Student: What stands out at this site on the metal-dependent transcriptional regulator from Thermoplasmata?

Tutor: A tyrosine in a loop, with a glycine and several lysines close by. The structures we discuss are computed, and so is every change in binding; none is measured.

Student: Here is the target: MTTGRIEDYLEALNFIIKKKGYAKVKDIAAYFDISPSSVTEMFQKLEKQGFVNYEKYGGATLTKKGEKIAVNTRKKHDTIYQFLRIFDVPNEVANEDACRIEHVVHKKTMLRLTQFVSFINKYDKKPRWLEHFQQYYTTGSLPECERIEKNK

And the starting minibinder: SALMQELRDLPGNEPDAEADMDAHVQAAKDSGSPEALARAKKLKSQVMGNVKKRKKELREAMQ

Folding the sequences together gives this model.
Amino acid sequence: MTTGRIEDYLEALNFIIKKKGYAKVKDIAAYFDISPSSVTEMFQKLEKQGFVNYEKYGGATLTKKGEKIAVNTRKKHDTIYQFLRIFDVPNEVANEDACRIEHVVHKKTMLRLTQFVSFINKYDKKPRWLEHFQQYYTTGSLPECERIEKNK
Amino acid sequence: SALMQELRDLPGNEPDAEADMDAHVQAAKDSGSPEALARAKKLKSQVMGNVKKRKKELREAMQ
């Protein structure tokens, strides 16, 4: 079971627990479309690693360690999602790609991505250079101010 | 994944969390195991804490 799989479970658990206070094996089994026995095995693994409190027949809650990982994973997701949206990647595609990328990005890279998204969000409207980039991928042409033309 | 987005939109099913935990505590009590009862009571405490925290967050978001 990969680190990304663990993070997916903790993120799903955190979401369900925020909604209903705890998560049952069947809740997670339904959402990952996997057997209840597979979920039970993962809950036991997560409990041994100190990420969940698992009670057979009672369900699961997150430890502080597990919640911290889930929250951090969600933050990485949101940052990567927003980054992709800056380039007009469609909502559904951006969400899917953010879900895949969030598990493998080094913390130093995440810092710069977070800073970049924050920087763009400080503008009331898109910076001109970003509008020029969007014109380029929409039309295949460079804006007049960014091309070498006629005199070059 | 796409599943994480669907979970974000999941309708709430929390109205009976206390009833679920009361049933779990009762089942542990019926088993006769002091350890099972202690674990069930601890779980109930954690679950009710999560529910209280969510209710507080929802009230603050509505203000």

How do they meet?

Tutor: The binder's first helix covers that tyrosine, target Y22, while its second runs from target E55 past G21 to K18. Every mutation is in the binder, and each variant is compared with the parent, the best design so far.

Student: Say we engineer S1->R and L3->I. S1 grazes target C99, and L3 has no lasting contact. Gain, loss, or no real change?

Tutor: No real change is predicted. Neither new residue holds on to the target, which probably leaves the interface indifferent to them.

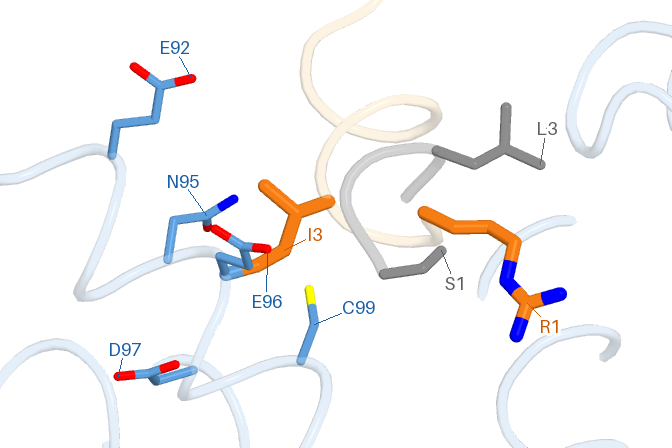
S1->R and L3->I near target E96, D97 and C99, with old side chains gray, new ones orange and target residues blue. Here and below, any dashes link polar atoms that lie close in one sampled model; the text follows the consensus of the predictions, so the two can differ.

Student: What happens to binding with D9->N and R39->F? D9 has no steady partner, while R39 forms a salt bridge with target E55.

Tutor: It likely drops sharply, and no reliable complex emerges. Phenylalanine cannot pair with a carboxylate, a plausible cause, though D9->N may contribute.

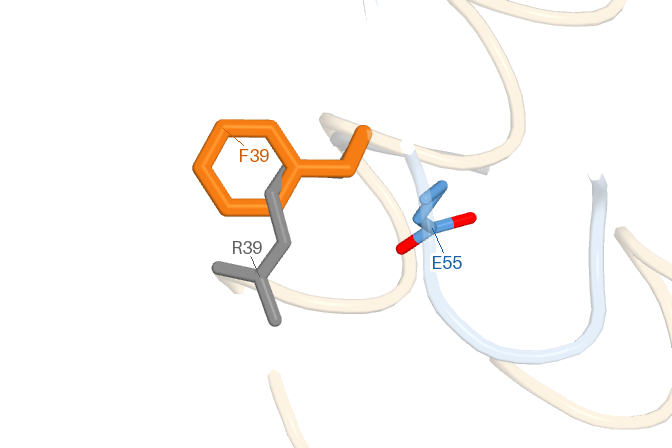
R39->F beside target E55.

Student: Would D9->R with V47->L mature affinity? D9 is free of the target, and V47 rests against target G21 and Y22.

Tutor: No, predicted affinity erodes badly, with no dependable binding arrangement. Leucine may fit that spot poorly, or arginine may be unwelcome near the target's lysines.

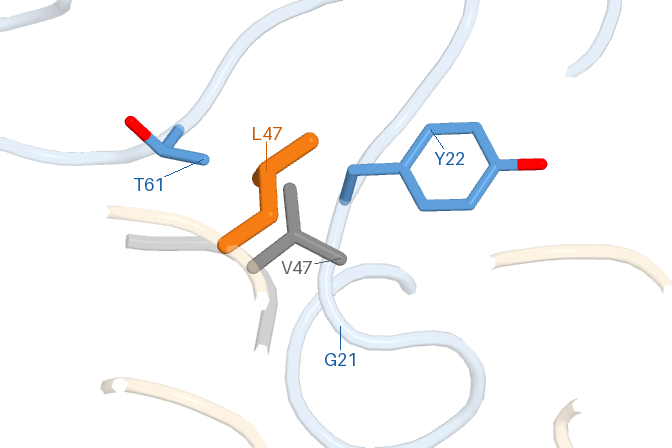
V47->L with target G21, Y22 and T61.

Student: Might A2->D with E57->K bind more poorly? A2 makes no stable contact, and E57 brushes target K18.

Tutor: Yes, poorer binding is expected. Neither replacement engages the target, and binder K53 loses its salt bridge to target E67. A positive charge near target K18 may be unfavorable.

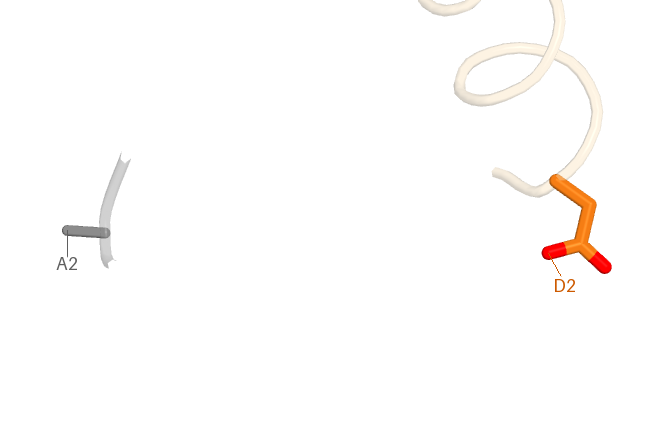
A2->D, with no target residue close enough to draw.

Student: Neither D9 nor E18 of the binder has a steady partner. Relative to the parent, is D9->E with E18->R tighter or looser?

Tutor: Tighter, by prediction, so both mutations are carried forward. E9 just reaches target K19, R18 stays unengaged, and binder D20 gains a salt bridge to target K24. Glutamate's extra reach may help, but the mutations are not separated.

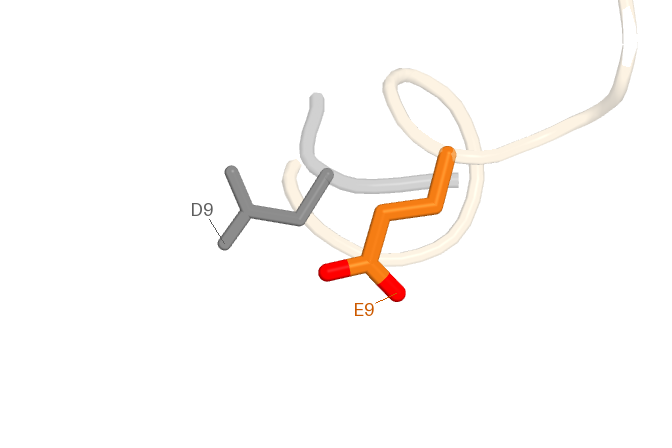
D9->E, with no target residue near enough to show.

Student: Say we introduce G12->W and R54->D. G12 is unengaged; R54 lies against target K18 and K19 and hydrogen-bonds to the K18 backbone. Gain, loss, or neither?

Tutor: A large predicted loss, without a trustworthy complex. Aspartate might seem suited to lysines, but it is short and cannot donate that hydrogen bond. Bulky tryptophan could also be responsible.

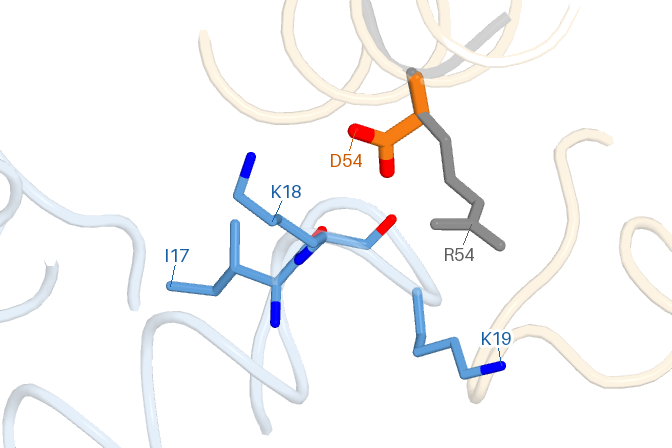
R54->D near target I17, K18 and K19.

Student: What happens with L7->Y and R54->Y? L7 sits against target F15 and Y31, and R54 against target K18 and K19.

Tutor: Binding likely goes down. Y7 keeps only F15, Y54 keeps only K18 without the backbone bond, and binder Q46 loses its hydrogen bond to target N53. Rigid rings may follow this surface less well.

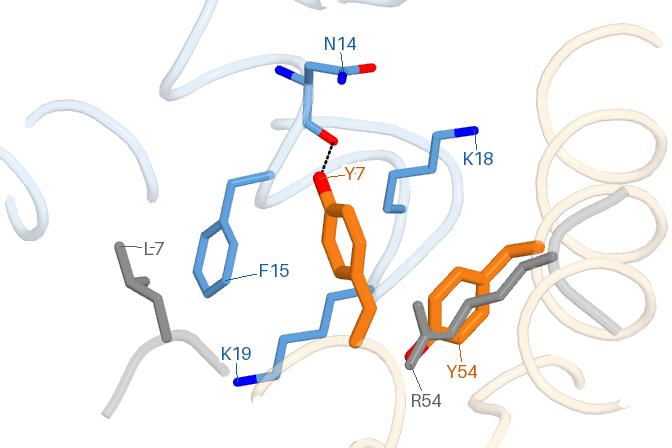
L7->Y and R54->Y with target F15, K18 and K19.

Student: Would L7->V with L43->I mature affinity? L7 meets target F15 and Y31, and L43 covers target E55 and G58.

Tutor: No, modelled affinity erodes. V7 retains only Y31 and I43 only E55, although binder M21 picks up target G58. Side chains that branch near the backbone may lack leucine's reach.

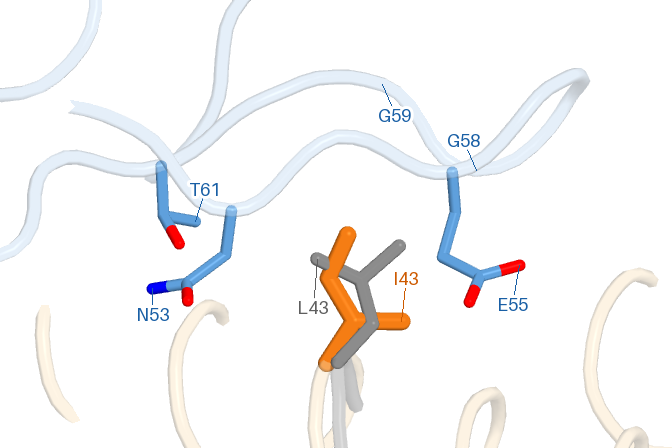
L43->I among target N53, E55 and G58.

Student: Might G12->P with H24->F bind more poorly? G12 has no partner, and H24 now touches target G58.

Tutor: No, similar binding is expected, so the parent stays. F24 spreads over target E55, Y57 and G58, while P12 stays clear. Either the wider contact adds little, or proline in a helix offsets it.

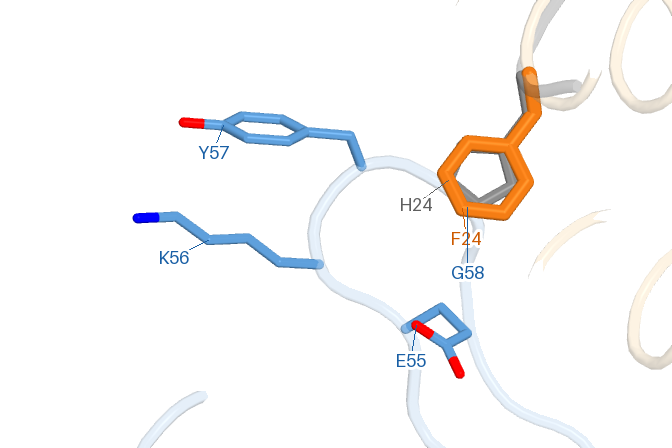
H24->F beside target E55, Y57 and G58.

Student: M4 leans on target Y31, and V51 skims target K20 and G21. Is M4->V with V51->G tighter or looser?

Tutor: Looser, the model suggests. Both positions lose touch with the target, and the binder shifts. Glycine removes a side chain and tends to destabilize helices, which may add to the cost.

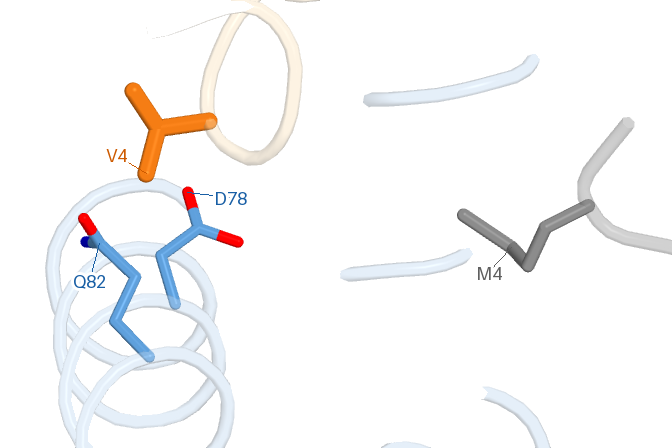
M4->V with target D78 and Q82.

Student: Say we make R8->H and R39->K. R8 now grazes target F15 and K19, and R39 pairs with target E55. Gain, loss, or no real change?

Tutor: No real change in the prediction. H8 loses contact, and K39 lies against E55 without the salt bridge. Binder H24 gains a hydrogen bond to E55, perhaps compensating, while R54 loses its backbone bond to target K18. That salt bridge looks dispensable here.

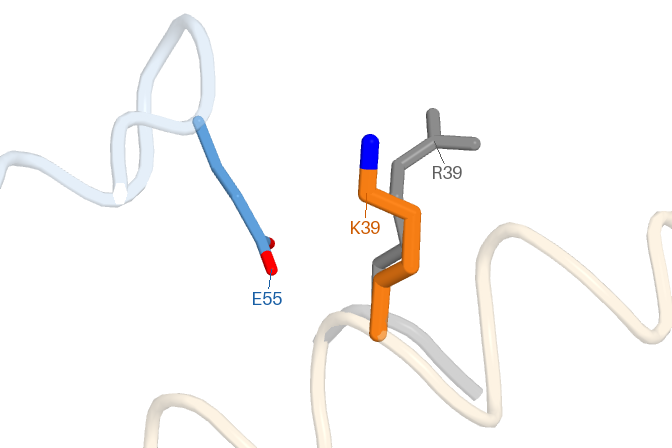
R39->K next to target E55.

Student: What happens with M4->E and R8->E? M4 contacts target Y31, and R8 lightly meets target F15 and K19.

Tutor: Binding likely stays put. Neither glutamate engages, and the binder moves. Its N13 gains a hydrogen bond to the target K19 backbone, but N50 leaves target I17, K53 leaves target E67, and R54 loses its backbone bond. These changes may roughly cancel.

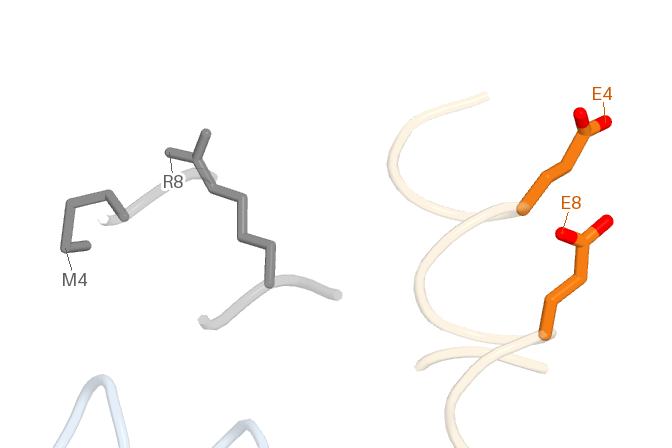
M4->E and R8->E, with no target residue within drawing range.

Student: Would R8->F with D20->E mature affinity? R8 skims target F15 and K19; D20 hydrogen-bonds to target Y22 and forms a salt bridge with target K24.

Tutor: No, computed affinity falls. F8 finds no partner. E20 keeps the salt bridge and touches Y22, but the hydrogen bond is gone. Aspartate's shorter length may be what serves both neighbors.

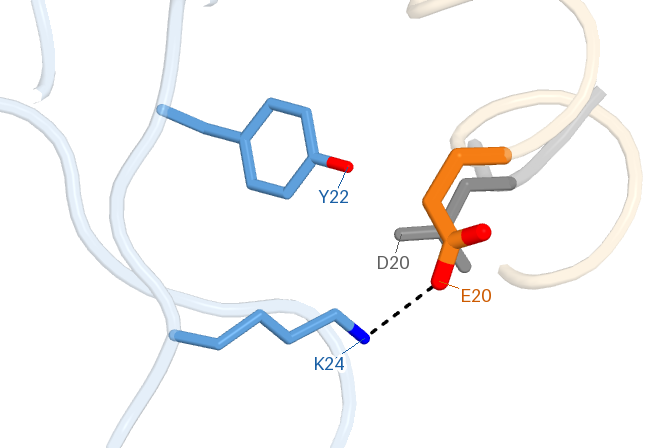
D20->E with target Y22 and K24.

Student: Might V47->I with E57->Q bind more poorly? V47 sits against target G21 and Y22, and E57 now has a salt bridge to target K18.

Tutor: Yes, far poorer binding is expected, with no convincing complex. Isoleucine may crowd the target loop, and glutamine gives up the charge pairing. Either could matter.

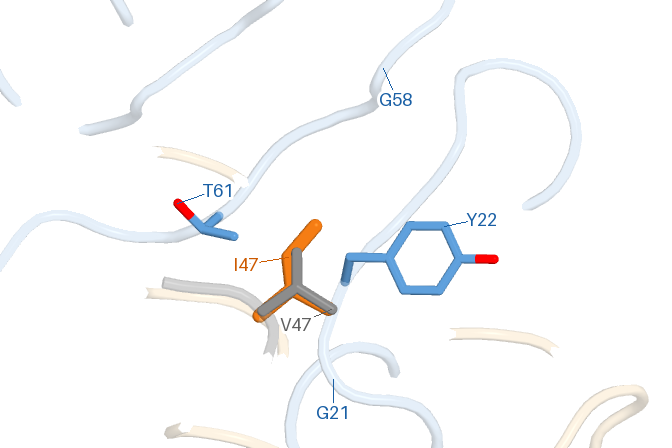
V47->I near target G21, Y22 and T61.

Student: Binder A17 touches target Y22, and R54 meets target K18 and K19. Is A17->D with R54->F tighter or looser?

Tutor: Much looser, by prediction, and the binder's placement is uncertain. Aspartate would press a charge against the tyrosine ring, while phenylalanine lacks arginine's flexibility and hydrogen bonding. Both are plausible causes.

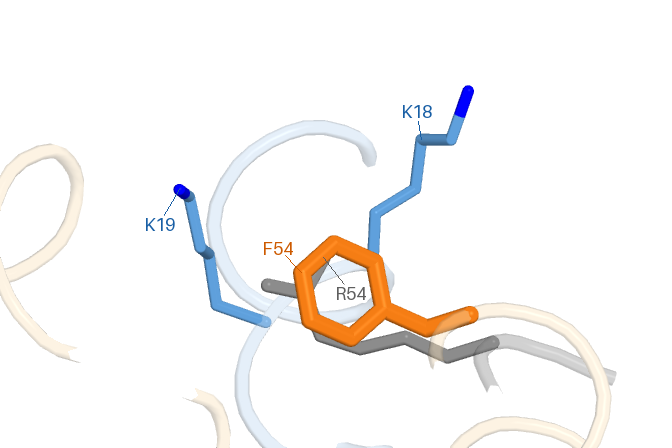
R54->F beside target K18 and K19.

Student: Say we combine H24->F with V51->I. H24 touches target G58, and V51 only brushes target K20 and G21. Gain, loss, or neither?

Tutor: A predicted gain, and this becomes the parent. F24 covers target E55, Y57 and G58, and I51 settles against K20 and G21. The binder shifts: N13 bonds to the target K19 backbone, while R54 loses its backbone bond and sits near the like charge of target K18. Fuller hydrophobic coverage may explain it, although F24 brought no gain alongside P12.

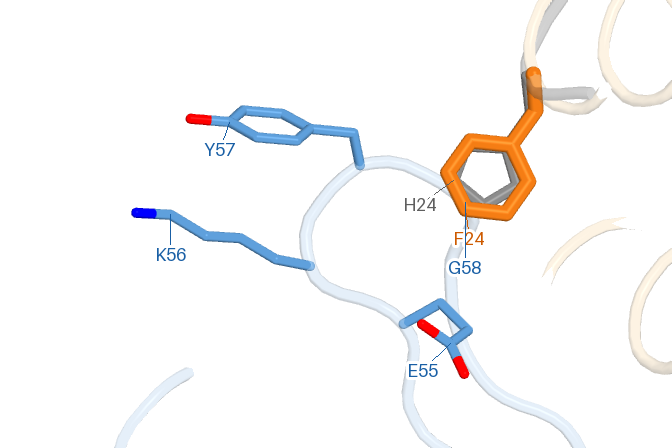
H24->F with target E55, Y57 and G58.

Student: What happens with R8->E and P11->L? Neither R8 nor P11 has a steady target contact in this parent.

Tutor: Binding likely rises a lot, and both are kept. Neither new residue engages the target, but binder E9 forms a salt bridge with target K19, and N13 rests against target K20. The effect seems indirect: replacing proline may regularize the helix, and less positive charge may suit the lysines. R8->E gave no gain alongside M4->E, so credit remains unsettled.

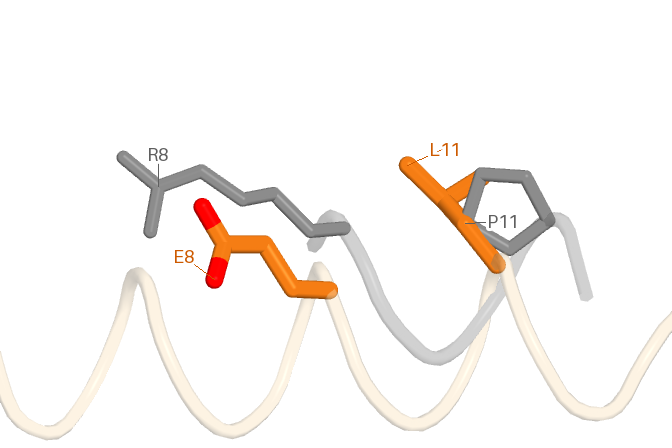
R8->E and P11->L, with no target residue close enough to appear.

Student: Would M21->Q with I51->V mature affinity? M21 lies against target Y22, and I51 against target K20 and G21.

Tutor: No, predicted affinity stays flat. Q21 hydrogen-bonds to the target G58 backbone, while V51 only skims its neighbors. The new bond may offset the lost packing.

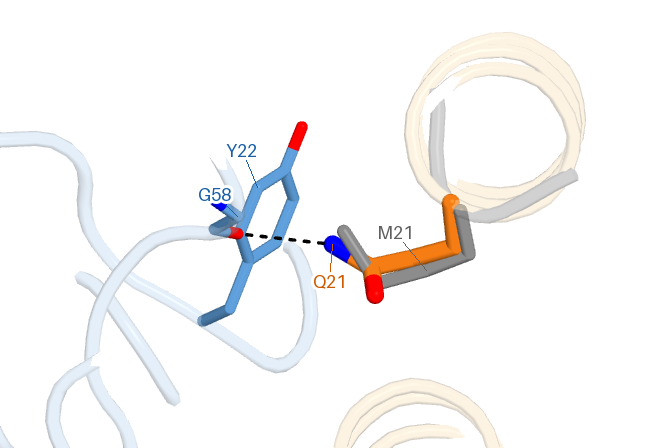
M21->Q with target Y22 and G58.

Student: Might Q46->R with V47->M bind more poorly? Q46 hydrogen-bonds to target T61, and V47 contacts target G21 and Y22.

Tutor: No, binding should be similar. R46 rests on target N53, M47 keeps G21 and Y22, and binder I51 loses G21. Unbranched methionine may adapt where leucine and isoleucine cannot, though those came with different accompanying mutations.

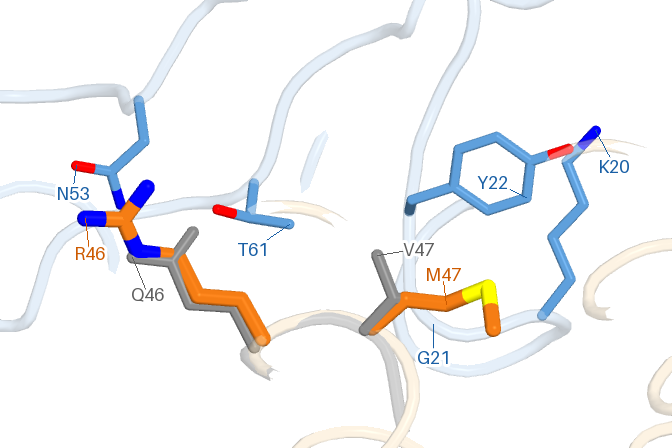
V47->M and Q46->R among target G21, Y22, N53 and T61.

Student: Which design comes out best?

Tutor: The one carrying R8->E, D9->E, P11->L, E18->R, H24->F and V51->I. It is predicted to bind far better than the start, with a confidently modelled interface.

Its sequence is: SALMQELEELLGNEPDARADMDAFVQAAKDSGSPEALARAKKLKSQVMGNIKKRKKELREAMQ

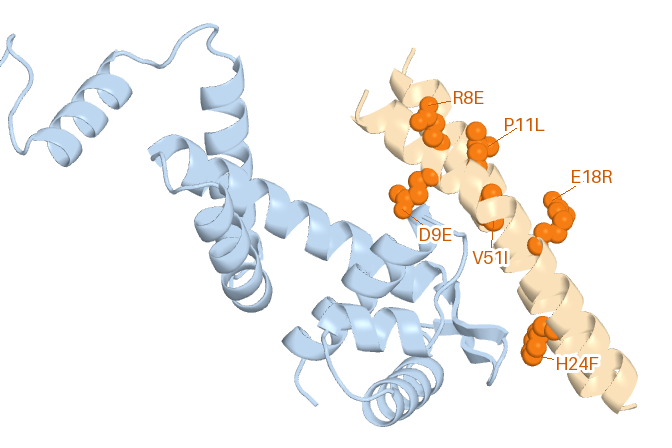
The final complex, with the target pale blue, the binder pale orange and side chains that differ from the start as orange spheres.

Student: So what does this target want from a binder?

Tutor: The predictions favor close nonpolar cover around target G21 and Y22, supplied by binder A17, M21, V47 and I51, with room for glutamine at 21 or methionine at 47. Binder D20 bonds to target Y22 and K24, and N50 to the target G21 backbone. Around target E55 and G58, the favored design has an aromatic F24, a leucine at 43 and a long, positive residue at 39.

At the edges, binder E9 pairs with target K19, N13 bonds to that lysine's backbone, Q46 bonds to target T61, and K53 pairs with target E67. The predictions also favor keeping R54 and the acidic E57, and a first helix with E8 and L11, though neither of those two holds the target.

Since mutations come in pairs, the cautions are tentative. In the binder, avoid rings or aspartate at 54, phenylalanine at 39, leucine or isoleucine at 47, a charge at 17, a longer acid at 20 and glycine at 51.